# Mutating a minibinder against a Hyphomonadaceae DUF5076 protein

The target was a DUF5076 domain-containing protein from Hyphomonadaceae.

Target sequence: MSSEHKELSKPGTIQDDAVAQEMIRFWISNNQDHVSLMIGSSGDPEKEPPMWGFMLADIAKHVTRVLREQNPDGPSAQEIMEQILGGIGERLRHAPNLSGTTIKGKS

Starting binder sequence: SEKVEKLLDLKLFLYFANFMLNQVLKVSNDENAKKLIKTIDELLKIYDSKDPEDWTDEEYEDFEKRVKKLAKDFREVIIKYRDELPFNQVTV

A model of the two together, with the target as the first chain:
């Protein structure tokens, strides 16, 4: 296979915004996820986690909308969102030590 | 409702603007950045003071106008420091 990777294009809707900022790049490679994140590193620790919460919810909303548009006779938007939230829950239940309470040096 | 969804979009922008302005303050002491962070704190308090479903159209329009004014000032600050902002990319 070619050494070149295919990547998603920039959304066309940002081209007129000089201050647009990429916050996440998500890849599946070698049977695992690989993520690059724009992290604030201390600036305002009380607002940064809720910001990520909003961003993740917006991603779920966009996925739901697109799946509905591509299959109007399929599950309702509510059902699709419930399935997305179910996947998130399942993933988090299998990683109960994300807090780092068991292994401090990994953080 | 449409109004609640629009208010949530504005709140996401406030969170994002706060994030970016804090990056500016890591590389500068810009007084406008400091003022904008204070304005963001004030706007978030206004947002949190009342159930979004209970906002009148006039309250929404006033809030949106304030956020849009902040957004203009925010853009000017970010453009000024664009090449100096820390690249805090974390890859996992």

All structures and binding changes described here come from a model's predictions of each variant's interface, and none was measured.

## 1. N22H+Q23R+F87K+Q89E

N22H+Q23R+F87K+Q89E was predicted to strengthen binding and became the baseline. In the binder's first helix, H22 kept the asparagine's contact with target G43 and also reached D44. The longer R23 traded a hydrogen bond to the target's G40 backbone for one to Q21, and lay against M38. Toward the binder's C-terminus, K87 and E89 only grazed the target, where their predecessors had rested on its M38 and S36. The added reach in the helix may have outweighed those losses, though no mutation was isolated.

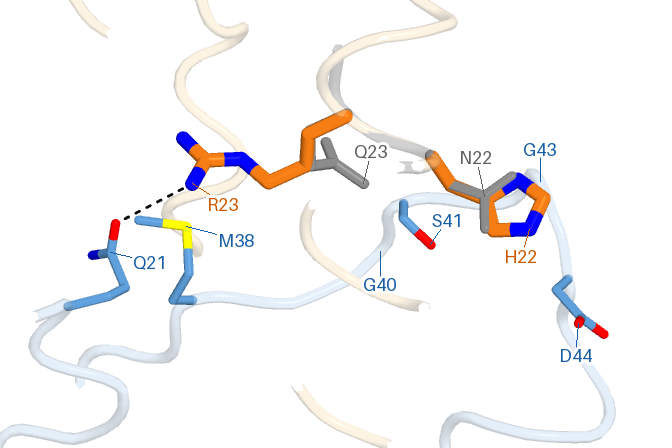
N22H and Q23R near target Q21, M38, G43 and D44, with old side chains in gray, new ones in orange and target residues in blue. These views use one predicted model apiece and draw its polar contacts as dashes; the text goes by what most predictions agree on, which may be fewer bonds.

## 2. E5D+E64K

E5D+E64K left predicted binding essentially unchanged and was not kept. Near the start of the first helix, the shorter aspartate still made a salt bridge to target K61, suggesting that either acid could serve. Binder position 64, in the third helix, had no persistent contact with the target in either charge state.

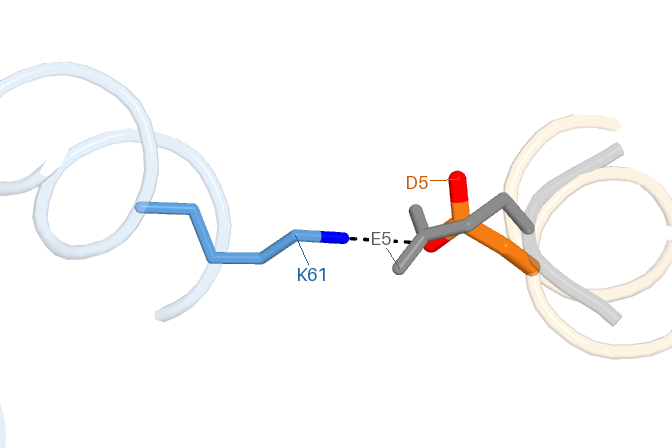
E5D beside target K61.

## 3. E5L+Y15E+N88H+E89Q

The calculation strongly disfavored E5L+Y15E+N88H+E89Q, so the baseline stood. Binder Y15, in the first helix, had spread its ring across target K47, P50, M51 and F54. Glutamate retained only M51 and brought a charge to a largely nonpolar patch. L5 gave up the salt bridge to target K61, while H88, in the loop before the binder's strand, lost hydrogen bonds to the target's I39 and G40 backbone. Position 89 stayed marginal. Several of these losses could have contributed.

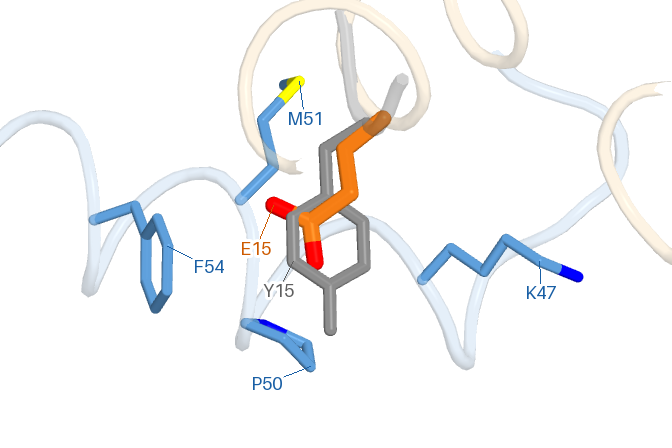
Y15E against target K47, P50, M51 and F54.

## 4. L8F+N88W

L8F+N88W was predicted to weaken binding and was dropped. In the first helix, F8 met target F54 just as leucine had. W88 leaned on target S41 but lost the hydrogen bonds to I39 and G40, including the main-chain pairing with I39. As with histidine, a ring at 88 seemed to fit poorly where the binder's backbone had to approach the target's.

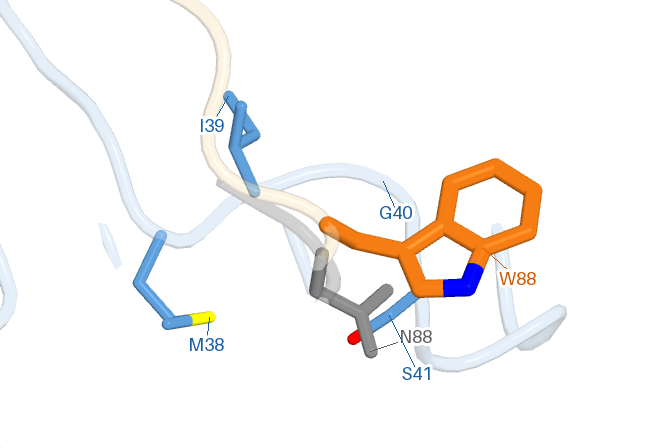
N88W beside target M38, I39, G40 and S41.

## 5. R23Q+K87Q

R23Q+K87Q was disfavored by the calculation and set aside. Returning binder position 23 to glutamine removed the hydrogen bond to target Q21 and the packing against M38, leaving a glancing contact with G40. Binder H22 and K26 found hydrogen bonds to the target backbone, evidently without making up the difference. Since Q87 lost only a faint touch on target M38, the arginine was the likelier loss.

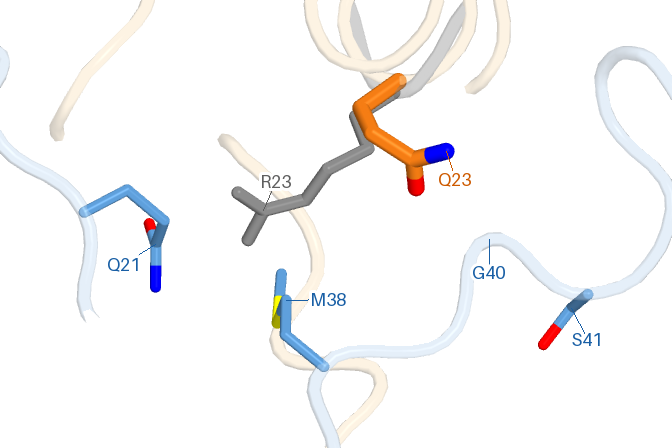
R23Q among target Q21, M38, G40 and S41.

## 6. L8G+K26Q

Predicted binding strengthened with L8G+K26Q, which became the new baseline. The contacts did not explain why. G8 all but abandoned target F54, and Q26, at the far end of the same helix, only brushed target S41 and S42, where lysine had hydrogen-bonded to S42. Glycine also usually costs helix stability. Less bulk at 8 might have let the helix settle differently, but that was conjecture.

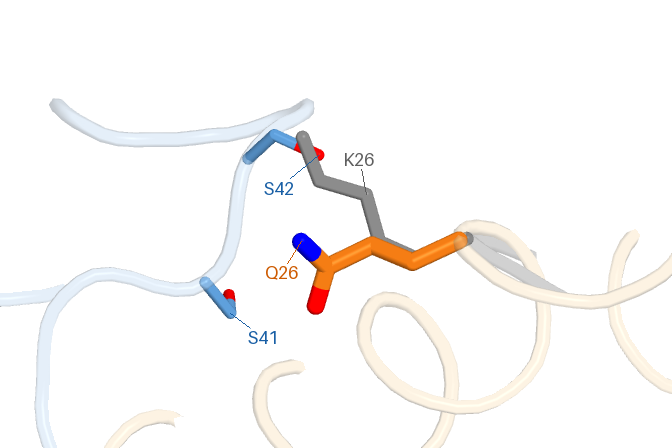
K26Q next to target S41 and S42.

## 7. L12M+Y15W

L12M+Y15W was predicted to weaken binding sharply and was not carried forward. Both first-helix side chains actually touched more of the target: M12 added M51 and M55 to leucine's contact with F54, and W15 covered K47, P50, M51 and F54. No lost interaction accounted for the result. Perhaps the indole and the longer methionine crowded this helical face of the target.

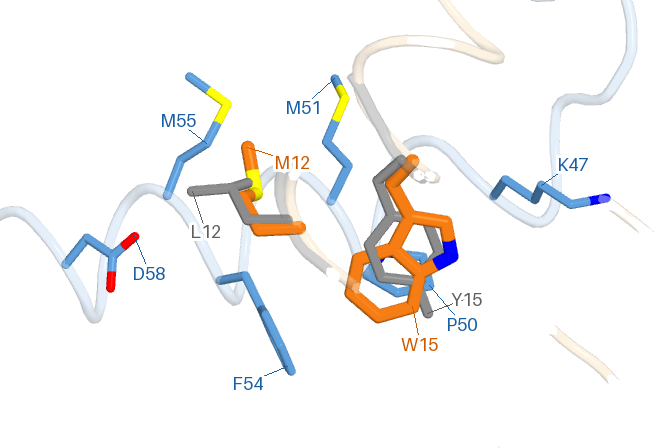
L12M and Y15W against target K47, P50, M51, F54 and M55.

## 8. E5R+F16K+F19L+I79S

E5R+F16K+F19L+I79S was heavily disfavored by the calculation and discarded. The model could not place this binder reliably, so only the old contacts were informative. In the first helix, E5 had paired with target K61, F16 had lain against Q21 and M23, and F19 had nestled among M23, M38, I39, S41, E48 and M51. In the third helix, I79 had met target V19. Reversing a charge while stripping so much nonpolar surface probably undermined several anchors together.

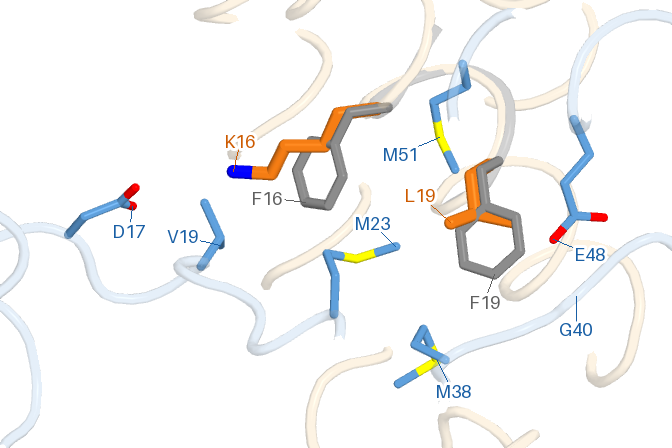
F16K and F19L with target V19, M23, M38, E48 and M51.

## 9. R82K+E84K

The calculation was about neutral on R82K+E84K, and the baseline was retained. Both positions lay late in the binder's third helix. K82 preserved arginine's hydrogen bond to the target's A18 backbone, which apparently did not need a guanidinium group. Neither residue at 84 engaged the target consistently.

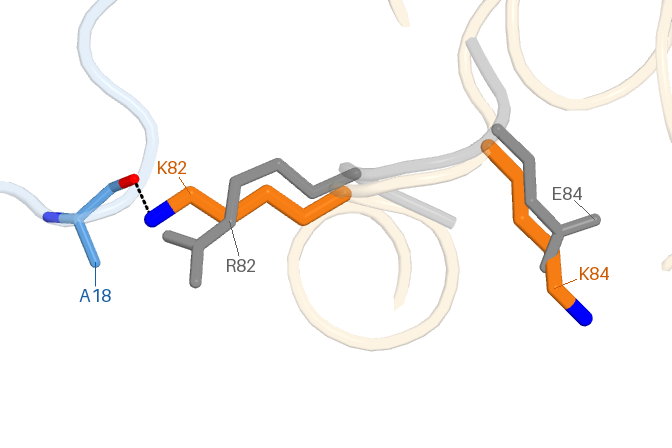
R82K and E84K with target A18.

## 10. F19I+R75Y

With F19I+R75Y, binding was predicted to weaken, and neither mutation was kept. Binder I19 still reached target M38, E48 and M51 and picked up G40, but lost M23, I39 and S41. A short, branched side chain seemed unable to span the site as the ring had. In the third helix, Y75 stayed against target V19 but replaced the salt bridge to D17 with a hydrogen bond, another possible cost.

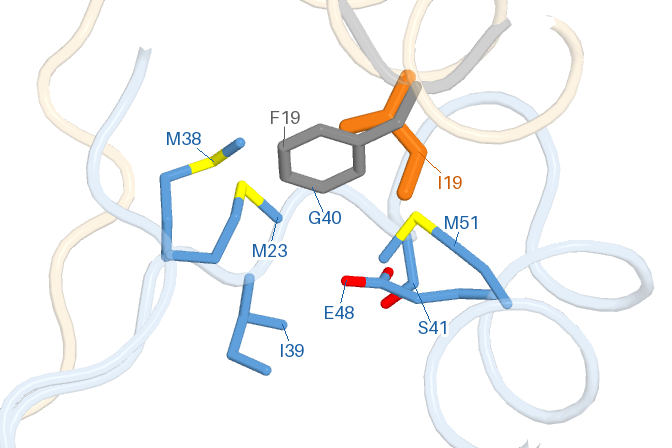
F19I among target M23, M38, I39, E48 and M51.

## 11. A71D+T91S

A71D+T91S was favored by the calculation and took over as the baseline. In the binder's strand, S91 kept threonine's hydrogen bond to target S36, while position 71, in the third helix, remained out of regular contact. Elsewhere, binder N18, Q26 and I79 settled against target K47, S41 and A18, respectively. That suggested a subtle reseating, but the mutated residues' own contacts offered no explanation.

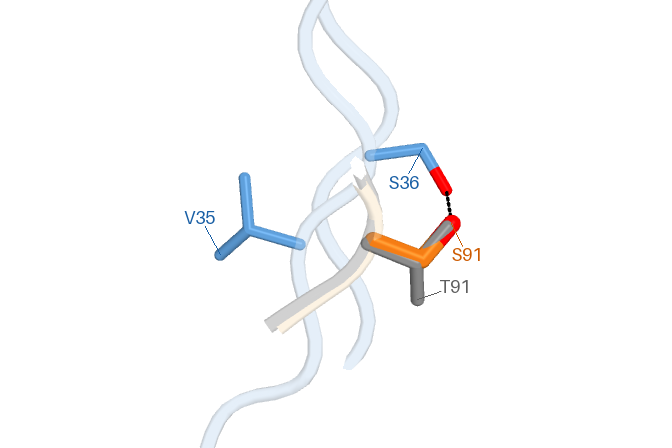
T91S alongside target V35 and S36.

## 12. Y15H+I79M

Y15H+I79M weakened predicted binding, leaving the baseline in place. The smaller, more polar H15 held target K47 and M51 but no longer reached P50 or F54. M79 met target A18 and V19 as isoleucine had, making position 15 the more likely cause. With glutamate and tryptophan also appearing in disfavored variants, tyrosine seemed to offer a suitable balance of size and nonpolar surface.

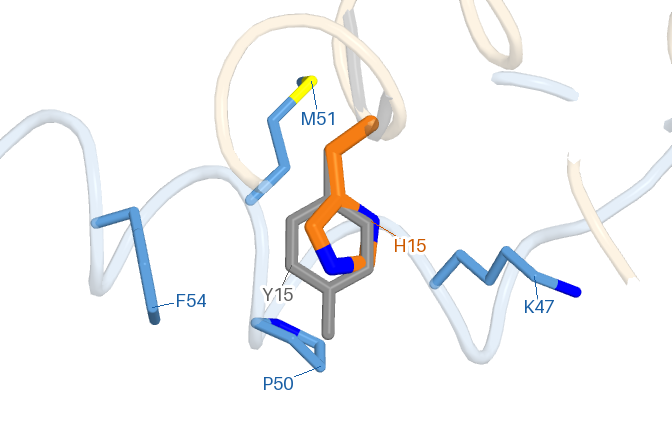
Y15H facing target K47, P50, M51 and F54.

## 13. G8L+F19V+H22F+S28A

The calculation disfavored G8L+F19V+H22F+S28A, and it went no further. Binder V19 lost target M23, I39 and S41, much as isoleucine had. L8 restored contact with target F54, F22 kept histidine's contacts with G43 and D44, and loop position 28 stayed clear of the interface. An underfilled site at 19 was the simplest reading, although renewed bulk at 8 could also have mattered.

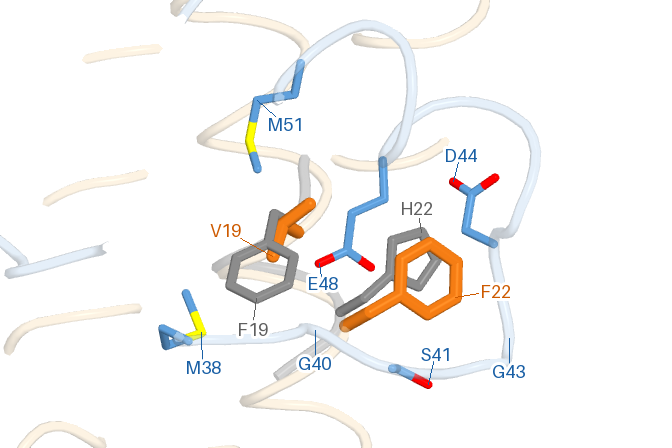
F19V and H22F near target M38, G43, D44, E48 and M51.

## 14. M20F+R23L

M20F+R23L was predicted to weaken binding greatly and was not adopted. Leucine at binder position 23 could not hydrogen-bond to target Q21 and only skimmed M38 and G40. F20, in the same helix, added target M23 to methionine's contact with Q21, but binder F16 lost Q21, and F19 and Q26 lost S41. The result again pointed to arginine's length and polar tip, though the new ring may also have displaced its neighbors.

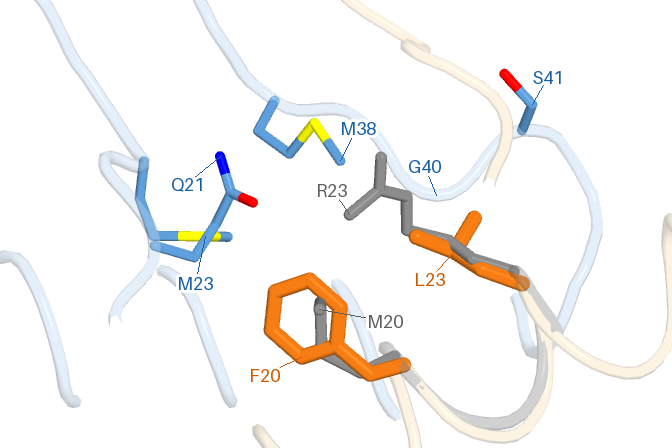
M20F and R23L near target Q21, M23, M38 and S41.

## 15. G8V+D41Q

G8V+D41Q was disfavored by the calculation, so the baseline held. In the binder's second helix, D41 had formed a salt bridge with target K47 despite lying near the like-charged D44. Glutamine removed both the attraction and the repulsion, and scarcely met K47. V8 touched target F54, but binder E5 lost its bridge to K61. The lost ion pairs probably outweighed the added packing.

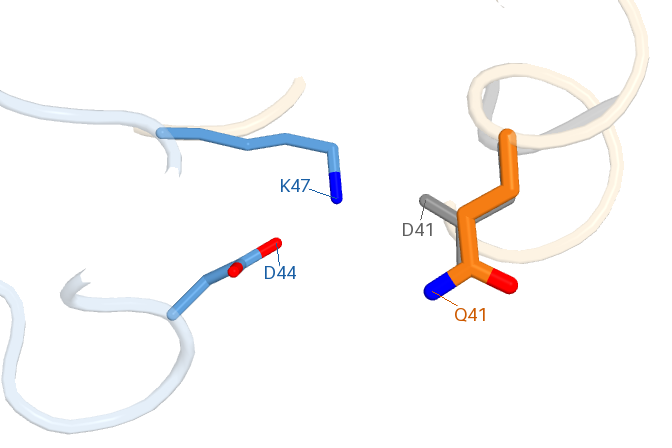
D41Q beside target D44 and K47.

## 16. F19L+Q26K

F19L+Q26K was predicted to weaken binding and was also dropped. Binder L19 retained only target M38 and M51, while K26 regained its hydrogen bond to target S42. Every aliphatic replacement of F19 had covered less of the site, consistent with a need for the ring. Lysine could have shared the blame, since the earlier variant that removed it had been favored.

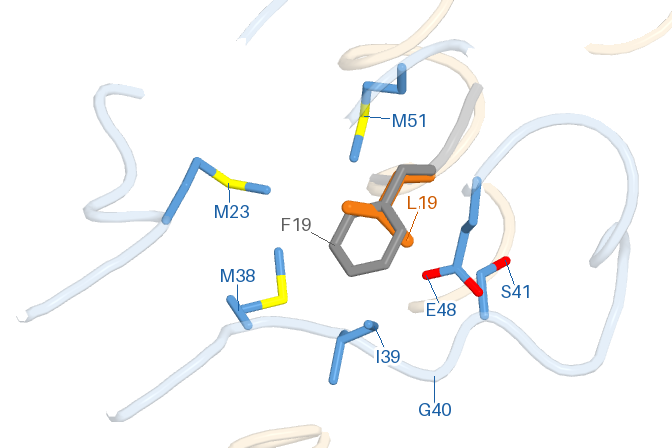
F19L among target M23, M38, I39, E48 and M51.

## What the predictions favored

The best design was variant 11, carrying L8G+N22H+Q23R+K26Q+A71D+F87K+Q89E+T91S. Its interface was modelled with confidence, and the calculation favored it far above the starting binder.

Final binder sequence: SEKVEKLGDLKLFLYFANFMLHRVLQVSNDENAKKLIKTIDELLKIYDSKDPEDWTDEEYEDFEKRVKKLDKDFREVIIKYRDELPKNEVSV

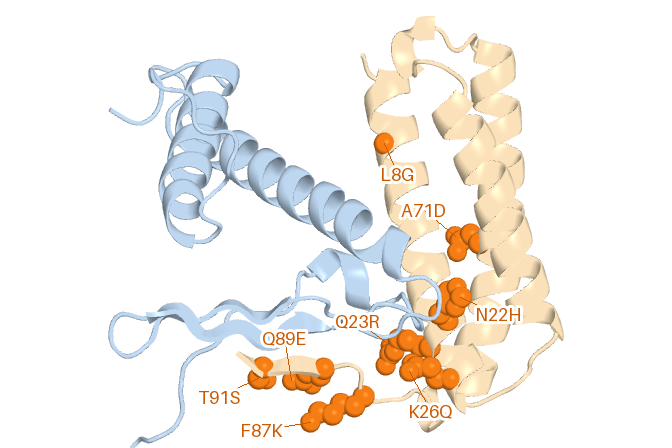
The final complex, with the target in pale blue, the binder in pale orange and side chains that differ from the start as orange spheres.

Because mutations always came in groups, preferences at single positions remained inferences. The predictions favored a first helix with tyrosine at 15 over target K47, P50, M51 and F54, phenylalanine at 19 among M23, M38 and M51, and arginine at 23 reaching Q21. Binder L12 and F16 flanked these anchors, against target F54 and M23.

Around that core, the favored designs kept acids at binder positions 5 and 41 for target K61 and K47, arginine at 75 for D17, and nonpolar side chains at 78 and 79 for V19. Binder N88, V90 and V92 paired through their backbones with target I39, L37 and V35, while a small hydroxyl residue at 91 met S36.

The predictions argued against aliphatic residues at 19, shorter uncharged ones at 23, rings at 88, replacing Y15 and giving up the salt bridges. They also offered no support for extra bulk at 8 or 12, where touching more of the target never came with stronger predicted binding.